Mutating a minibinder against an ArsC family transcriptional regulator

The target is an ArsC family transcriptional regulator.

Target sequence: MLKFYGIKNCNSVKKAMDYLNSKQIEFEFLDIKKLDEETLDFWLSKRSVLELVNTAGMSARKLGLNKEKLQNLSQDEIKVMILQNPTLIKRPLIVKDDEVFIAKEYESF

Starting binder: NLSKKEKEMLKELKELLKELEKAKGEKNPIEKFKKIVKRVGKLPFKGIIDEIYKKMKKEKDKETKEFIARRGLIIAKIFARKEIRKLQ

The two are predicted to dock like this:
Amino acid sequence: MLKFYGIKNCNSVKKAMDYLNSKQIEFEFLDIKKLDEETLDFWLSKRSVLELVNTAGMSARKLGLNKEKLQNLSQDEIKVMILQNPTLIKRPLIVKDDEVFIAKEYESF
Amino acid sequence: NLSKKEKEMLKELKELLKELEKAKGEKNPIEKFKKIVKRVGKLPFKGIIDEIYKKMKKEKDKETKEFIARRGLIIAKIFARKEIRKLQ
């Protein structure tokens, strides 16, 4: 069972759900805004923060965040930032076979 | 070598962390977070916890209040572990 993390009012998330449904791929929809620490630890064990965070988006601009600042944060600072601002994570985030896929990577399913 | 003040802070941080680890799956996260806000009183991360608490109190929707409280519990746990590592 795929775990699909997103926000239902997001166009990129809707496109991804439509894609999975068209392929008859089952998934559990999970609200990324309810992200917990254990889930985030798993994502970070599979992908770097530079891969996971959308530094070009509105959430990053509101925080004044860029790649340089992100690289200077400790792991604890990264986790607090993401848990307080889960919309920083590229959407959708999909867990399949204990691997993490982000954004359009689901197009290979 | 820890000072007397640092030894007292370390004890408080360890007790706080134990309580926060028990809070996973908490059925009443709003009341639990209120207790944690009081427990962080003089700890270095009080300011961040107070900001989260203020956001929770302003929220009218109970489900959203519970989400903010659960996030506050997680963030308090992260900071408690960070401060313990600094003292050890």

All structures and binding effects described here are predicted by computer, not measured in a laboratory.

Step 1. The binder's I78, in helix 4, rests against the target's E37, D76, K79 and V80. What does I78->L do?

Result: The predicted effect is negative, and the starting design stays. The variant cannot be placed reliably on the target, so contacts do not explain why such a small change hurts in this sequence.

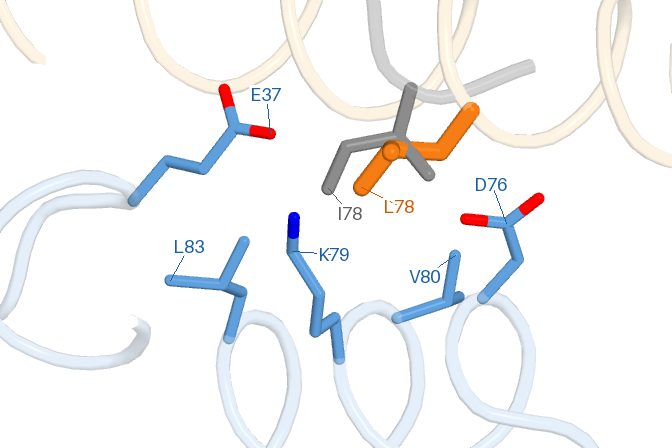
I78->L, with the old side chain gray, the new one orange, and target residues E37, D76, K79, V80 and L83 blue. Dashes in these pictures mark polar contacts in a single prediction; the text follows the consensus of the predictions, so the two can differ.

Step 2. K77, also in binder helix 4, forms a salt bridge with the target's E37. How does K77->R fare?

Result: It ranks worse and is dropped. Its placement is uncertain, and since arginine keeps the positive charge, the cause is unclear.

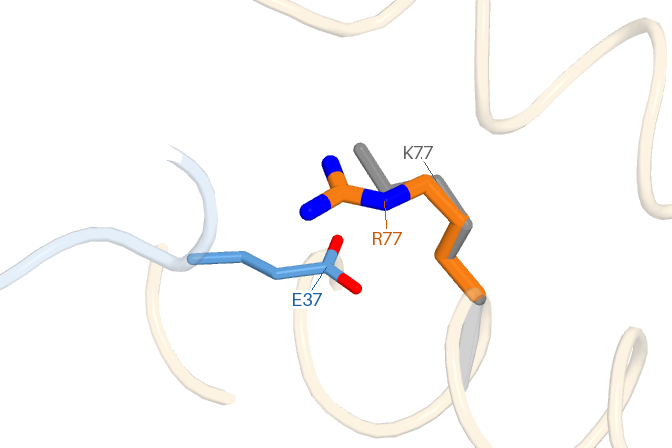
K77->R laid onto the starting pose, beside target E37.

Step 3. What if the binder's I78, lying against target E37, D76, K79 and V80, takes the mutation I78->Y?

Result: This is a poorer predicted binder, with no dependable bound structure. Tyrosine's ring may be too bulky for the site.

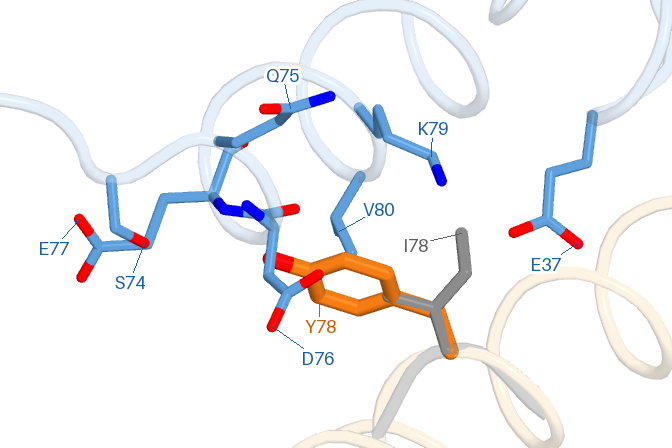
I78->Y laid onto the starting pose, among target residues including E37, D76, K79 and V80.

Step 4. Near the end of helix 4, the binder's R85 makes a salt bridge with target D76. What follows from R85->P?

Result: The variant ranks worse, and where it sits is unresolved. Proline removes the charge and tends to break helices, and either could be responsible.

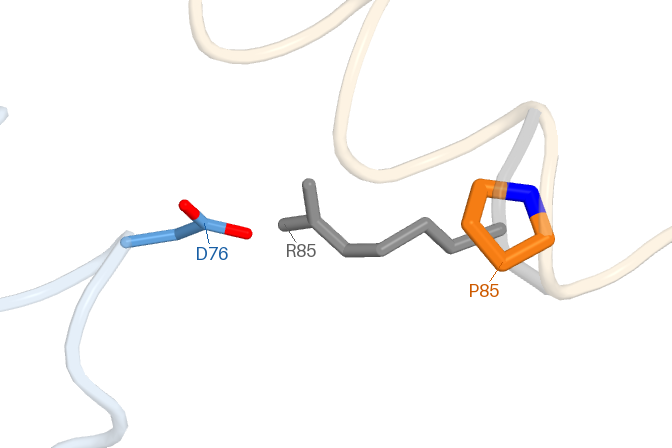
R85->P overlaid on the starting pose, near target D76.

Step 5. R71 of binder helix 4 leans on the target's L83. What is the effect of R71->Q?

Result: The predicted effect is negative. No reliable complex emerges, but the shorter, neutral glutamine may lack arginine's reach.

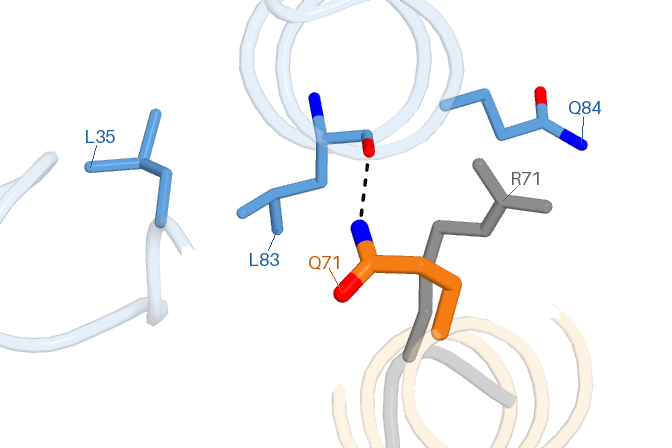
R71->Q with target L35, L83 and Q84.

Step 6. M9, in binder helix 1, has no consistent contact with the target. How does M9->K compare?

Result: It ranks about the same, so the start remains the best design so far. Lysine makes no lasting contact either, which probably explains the tie.

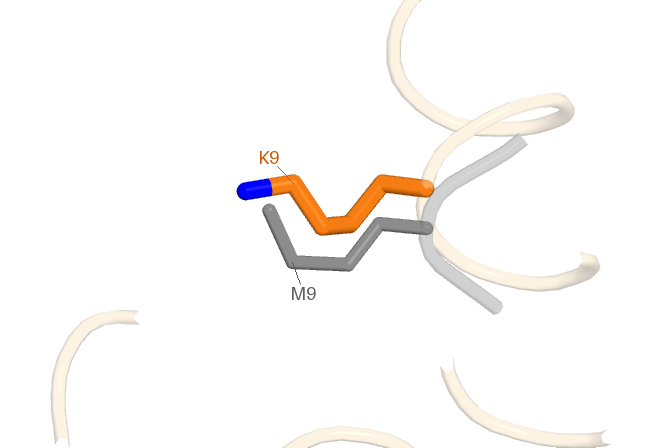
M9->K, with no target residue near enough to show.

Step 7. The binder's I52, in helix 3, grazes target Q84. Its I75 lies against target V80 and Q84, and its R81 pairs with target E37 near the like-charged K79. What do I52->Q, I75->W and R81->N do together?

Result: The combination is a far poorer predicted binder and is discarded. It has no trustworthy placement. Crowding by tryptophan or the loss of a salt bridge could contribute, but this step cannot separate the mutations.

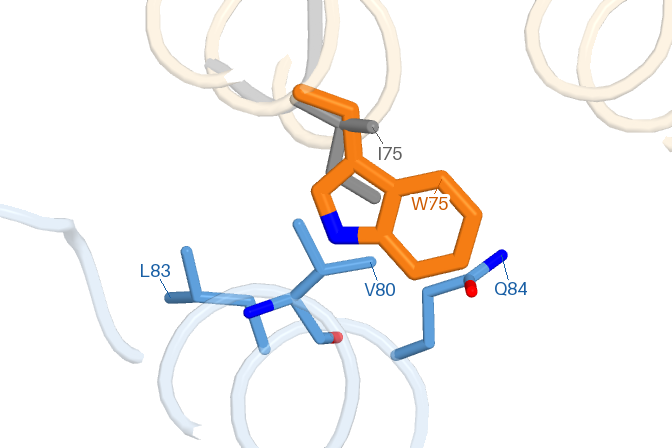
I75->W laid onto the starting pose, facing target V80, L83 and Q84.

Step 8. Along binder helix 4, K77 pairs with target E37, F79 touches target V80, and K82 touches target D76. What happens with K77->R, F79->L and K82->V?

Result: The variant ranks far better and becomes the best design so far. R77 keeps the E37 salt bridge, L79 still meets V80, and V82 contacts the target's D76 and E77. Other binder residues adjust: R71 gains a hydrogen bond to the backbone of target L35, I75 reaches target L83, I78 leaves E37, and R81 moves its salt bridge from E37 to D76.

The smaller side chains at 79 and 82 may let the helix settle more snugly. No single mutation can take the credit, and K77->R alone ranks worse in step 2.

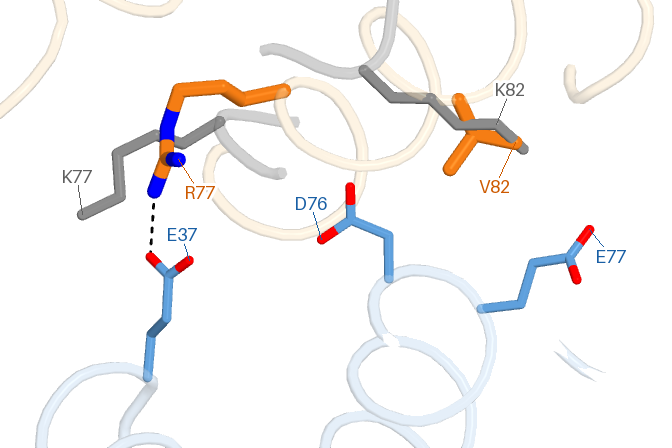
K82->V and K77->R with target E37, D76 and E77.

Step 9. The binder's R71 now hydrogen-bonds to the backbone of target K33, L35 and L83, and rests against L83. How does R71->W fare?

Result: The predicted effect is strongly negative, and the bound arrangement is uncertain. A rigid tryptophan ring probably cannot reproduce the hydrogen bonds that fan out from arginine's tip.

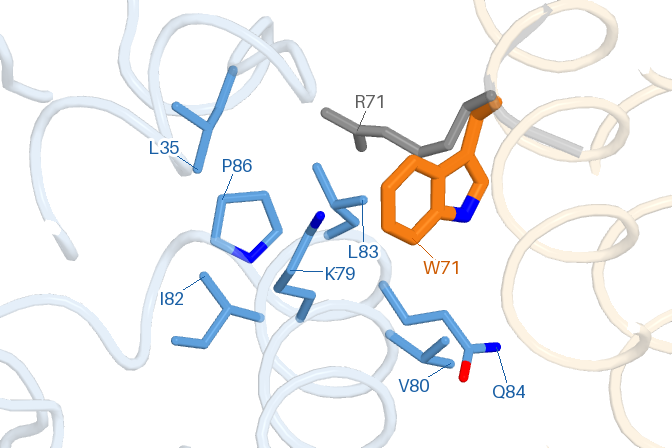
R71->W overlaid on the earlier pose, among target residues including L35, L83 and Q84.

Step 10. The binder's R77 holds a salt bridge to target E37. What does R77->Y do?

Result: It ranks far worse. Tyrosine finds no stable contact with the target, suggesting that the charge pairing with E37 matters.

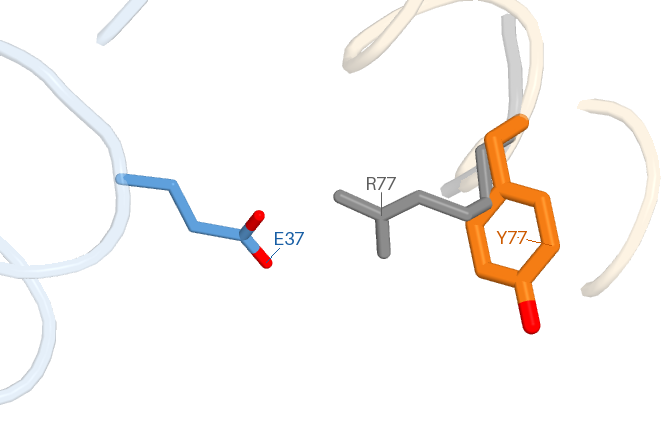
R77->Y beside target E37.

Step 11. The binder's I75 sits against target V80, L83 and Q84. What comes of I75->L?

Result: The ranking is essentially unchanged, and I75 stays. Leucine touches the same residues, so a similarly sized hydrophobic side chain seems to serve equally well.

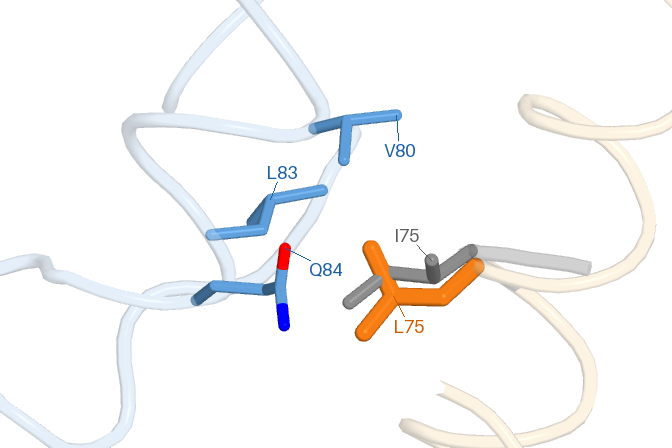
I75->L with target V80, L83 and Q84.

Step 12. With the binder's I75 still against target V80, L83 and Q84, how does I75->W compare?

Result: This is a much poorer predicted binder, and it cannot be positioned with confidence. Tryptophan is probably too large here, which may also account for part of step 7.

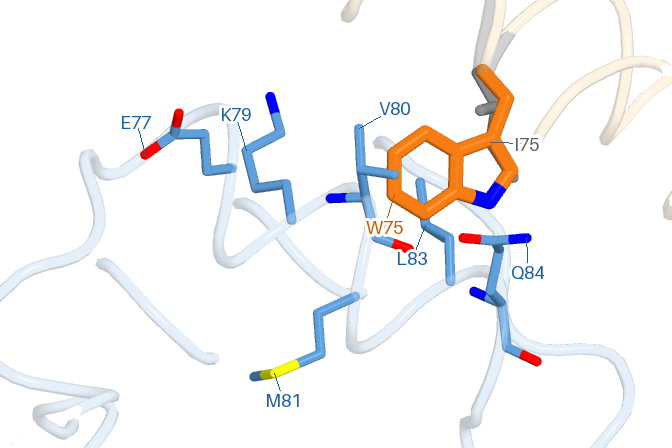
I75->W laid onto the earlier pose, among target residues including V80, L83 and Q84.

Step 13. T64, in binder helix 4, makes no regular contact with the target. What is the effect of T64->E?

Result: The predicted effect is positive, and the mutation is carried forward. E64 forms a salt bridge with the target's K34. Longer than threonine and negatively charged, glutamate appears to extend the interface to this lysine.

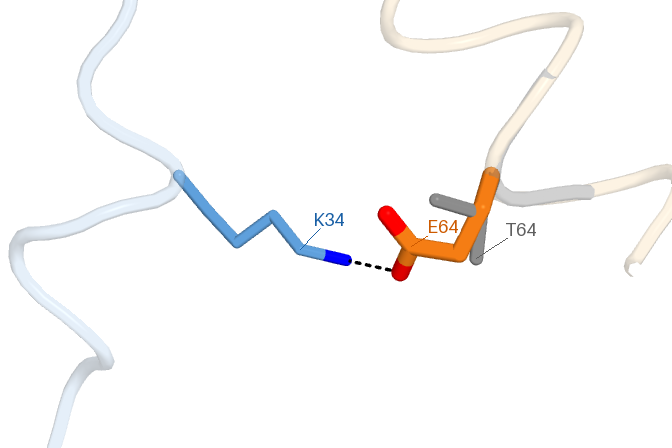
T64->E beside target K34.

Step 14. The binder's I75 still contacts target V80, L83 and Q84. What happens with I75->V?

Result: The predicted effect is neutral, so isoleucine is retained. Valine touches only Q84, while the binder's I52 gains contact with Q84 and its R71 loses the hydrogen bond to target K33. The added packing may offset the losses.

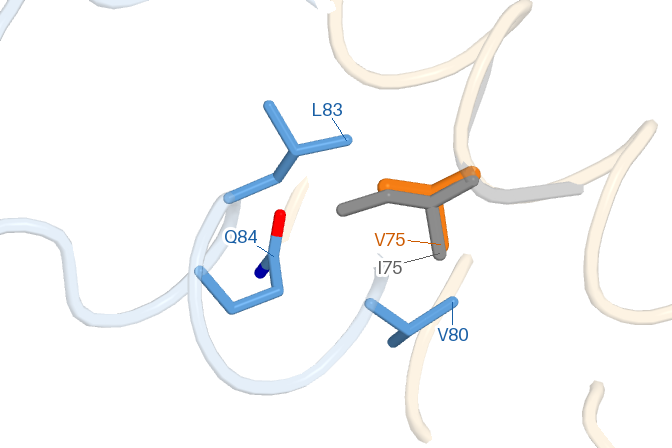
I75->V with target V80, L83 and Q84.

Step 15. In the best design so far, I78 lies against target D76, K79 and V80. What does I78->L do in this sequence?

Result: It gives a better predicted binder and is kept. L78 touches the same residues, while the binder's R81 now nestles against D76 and is no longer close to the target's positive K79. Better packing and less repulsion may explain the gain. The same mutation ranks worse in step 1, so its value apparently depends on the surrounding residues.

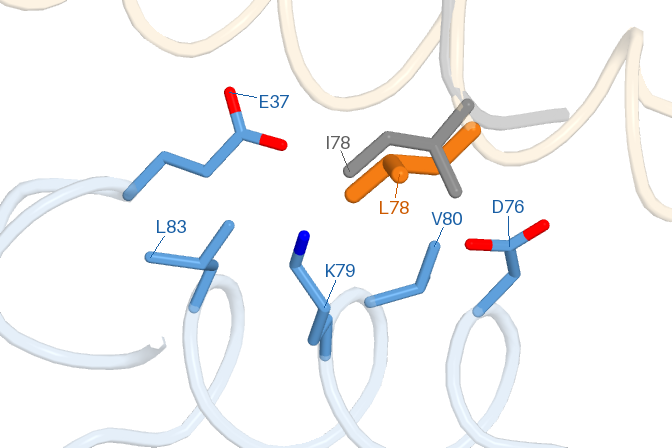
I78->L with target E37, D76, K79, V80 and L83.

Step 16. I48, in binder helix 3, only brushes the target's Q84. How does I48->T fare?

Result: It ranks about level and is not adopted. Threonine's contact with Q84 is just as faint, so the position probably contributes little.

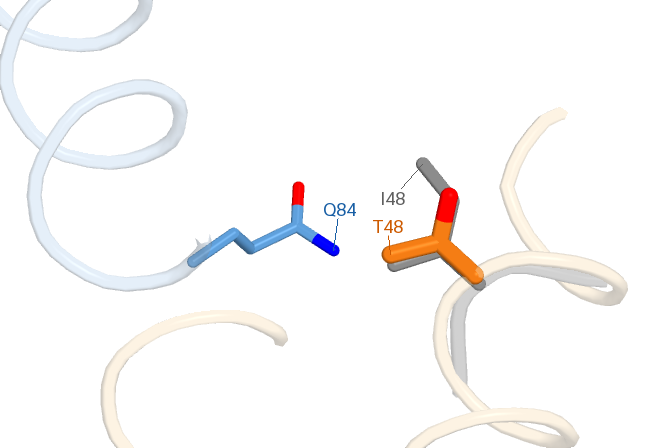
I48->T near target Q84.

Step 17. The binder's R71 bonds to the backbone of target K33, L35 and L83, while its R77 and R81 pair with target E37 and D76, respectively. What do R71->I, R77->Y and R81->Y do together?

Result: The variant ranks far worse, with no reliable position on the target. Losing the arginines' charges and hydrogen bonds is the likely cause. R77->Y is costly alone in step 10, but each mutation's share here is unknown.

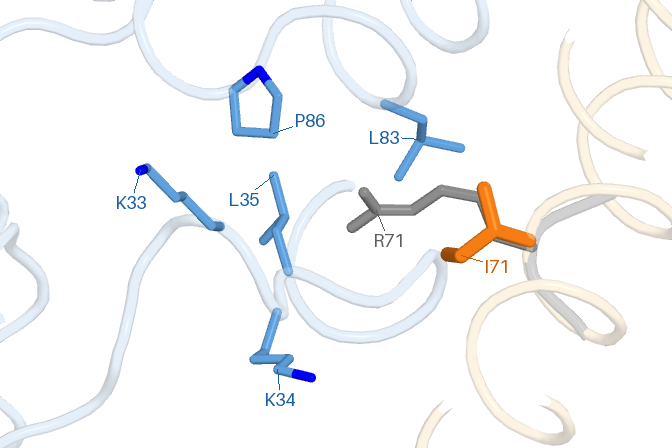
R71->I overlaid on the earlier pose, with target K33, K34, L35, L83 and P86.

The best design overall is that of step 15, carrying T64->E, K77->R, I78->L, F79->L and K82->V. It ranks far better than the start, and its interface is predicted with confidence.

Final sequence: NLSKKEKEMLKELKELLKELEKAKGEKNPIEKFKKIVKRVGKLPFKGIIDEIYKKMKKEKDKEEKEFIARRGLIIARLLARVEIRKLQ

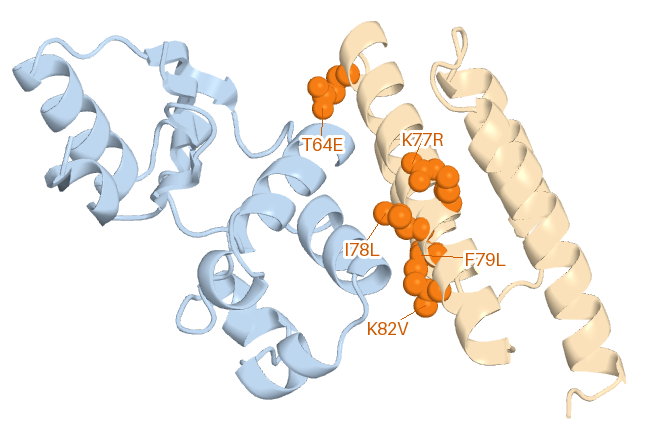
The final complex, with the target pale blue, the binder pale orange, and side chains that differ from the start as orange spheres.

Against this target, the predictions favor an interface carried by binder helix 4, with moderately sized aliphatic side chains at its center. Isoleucine, leucine or valine suits position 75, by target Q84. L78 and L79 cover target V80, and V82 meets target D76 and E77. L79 and V82 are supported only as a set with R77, and L78 only in the later sequence. The binder's F67 and I74 touch target K34 and E37, respectively, though no alternatives are tested.

Around that center, the predictions favor complementary charges: E64 for target K34, R77 for target E37, and R81 for target D76. They also favor arginine at 71, where it hydrogen-bonds to the target's backbone. They argue against replacing R71 with glutamine or tryptophan and against tryptophan at 75 or tyrosine at 77, and, in the starting sequence, against tyrosine at 78 or proline at 85.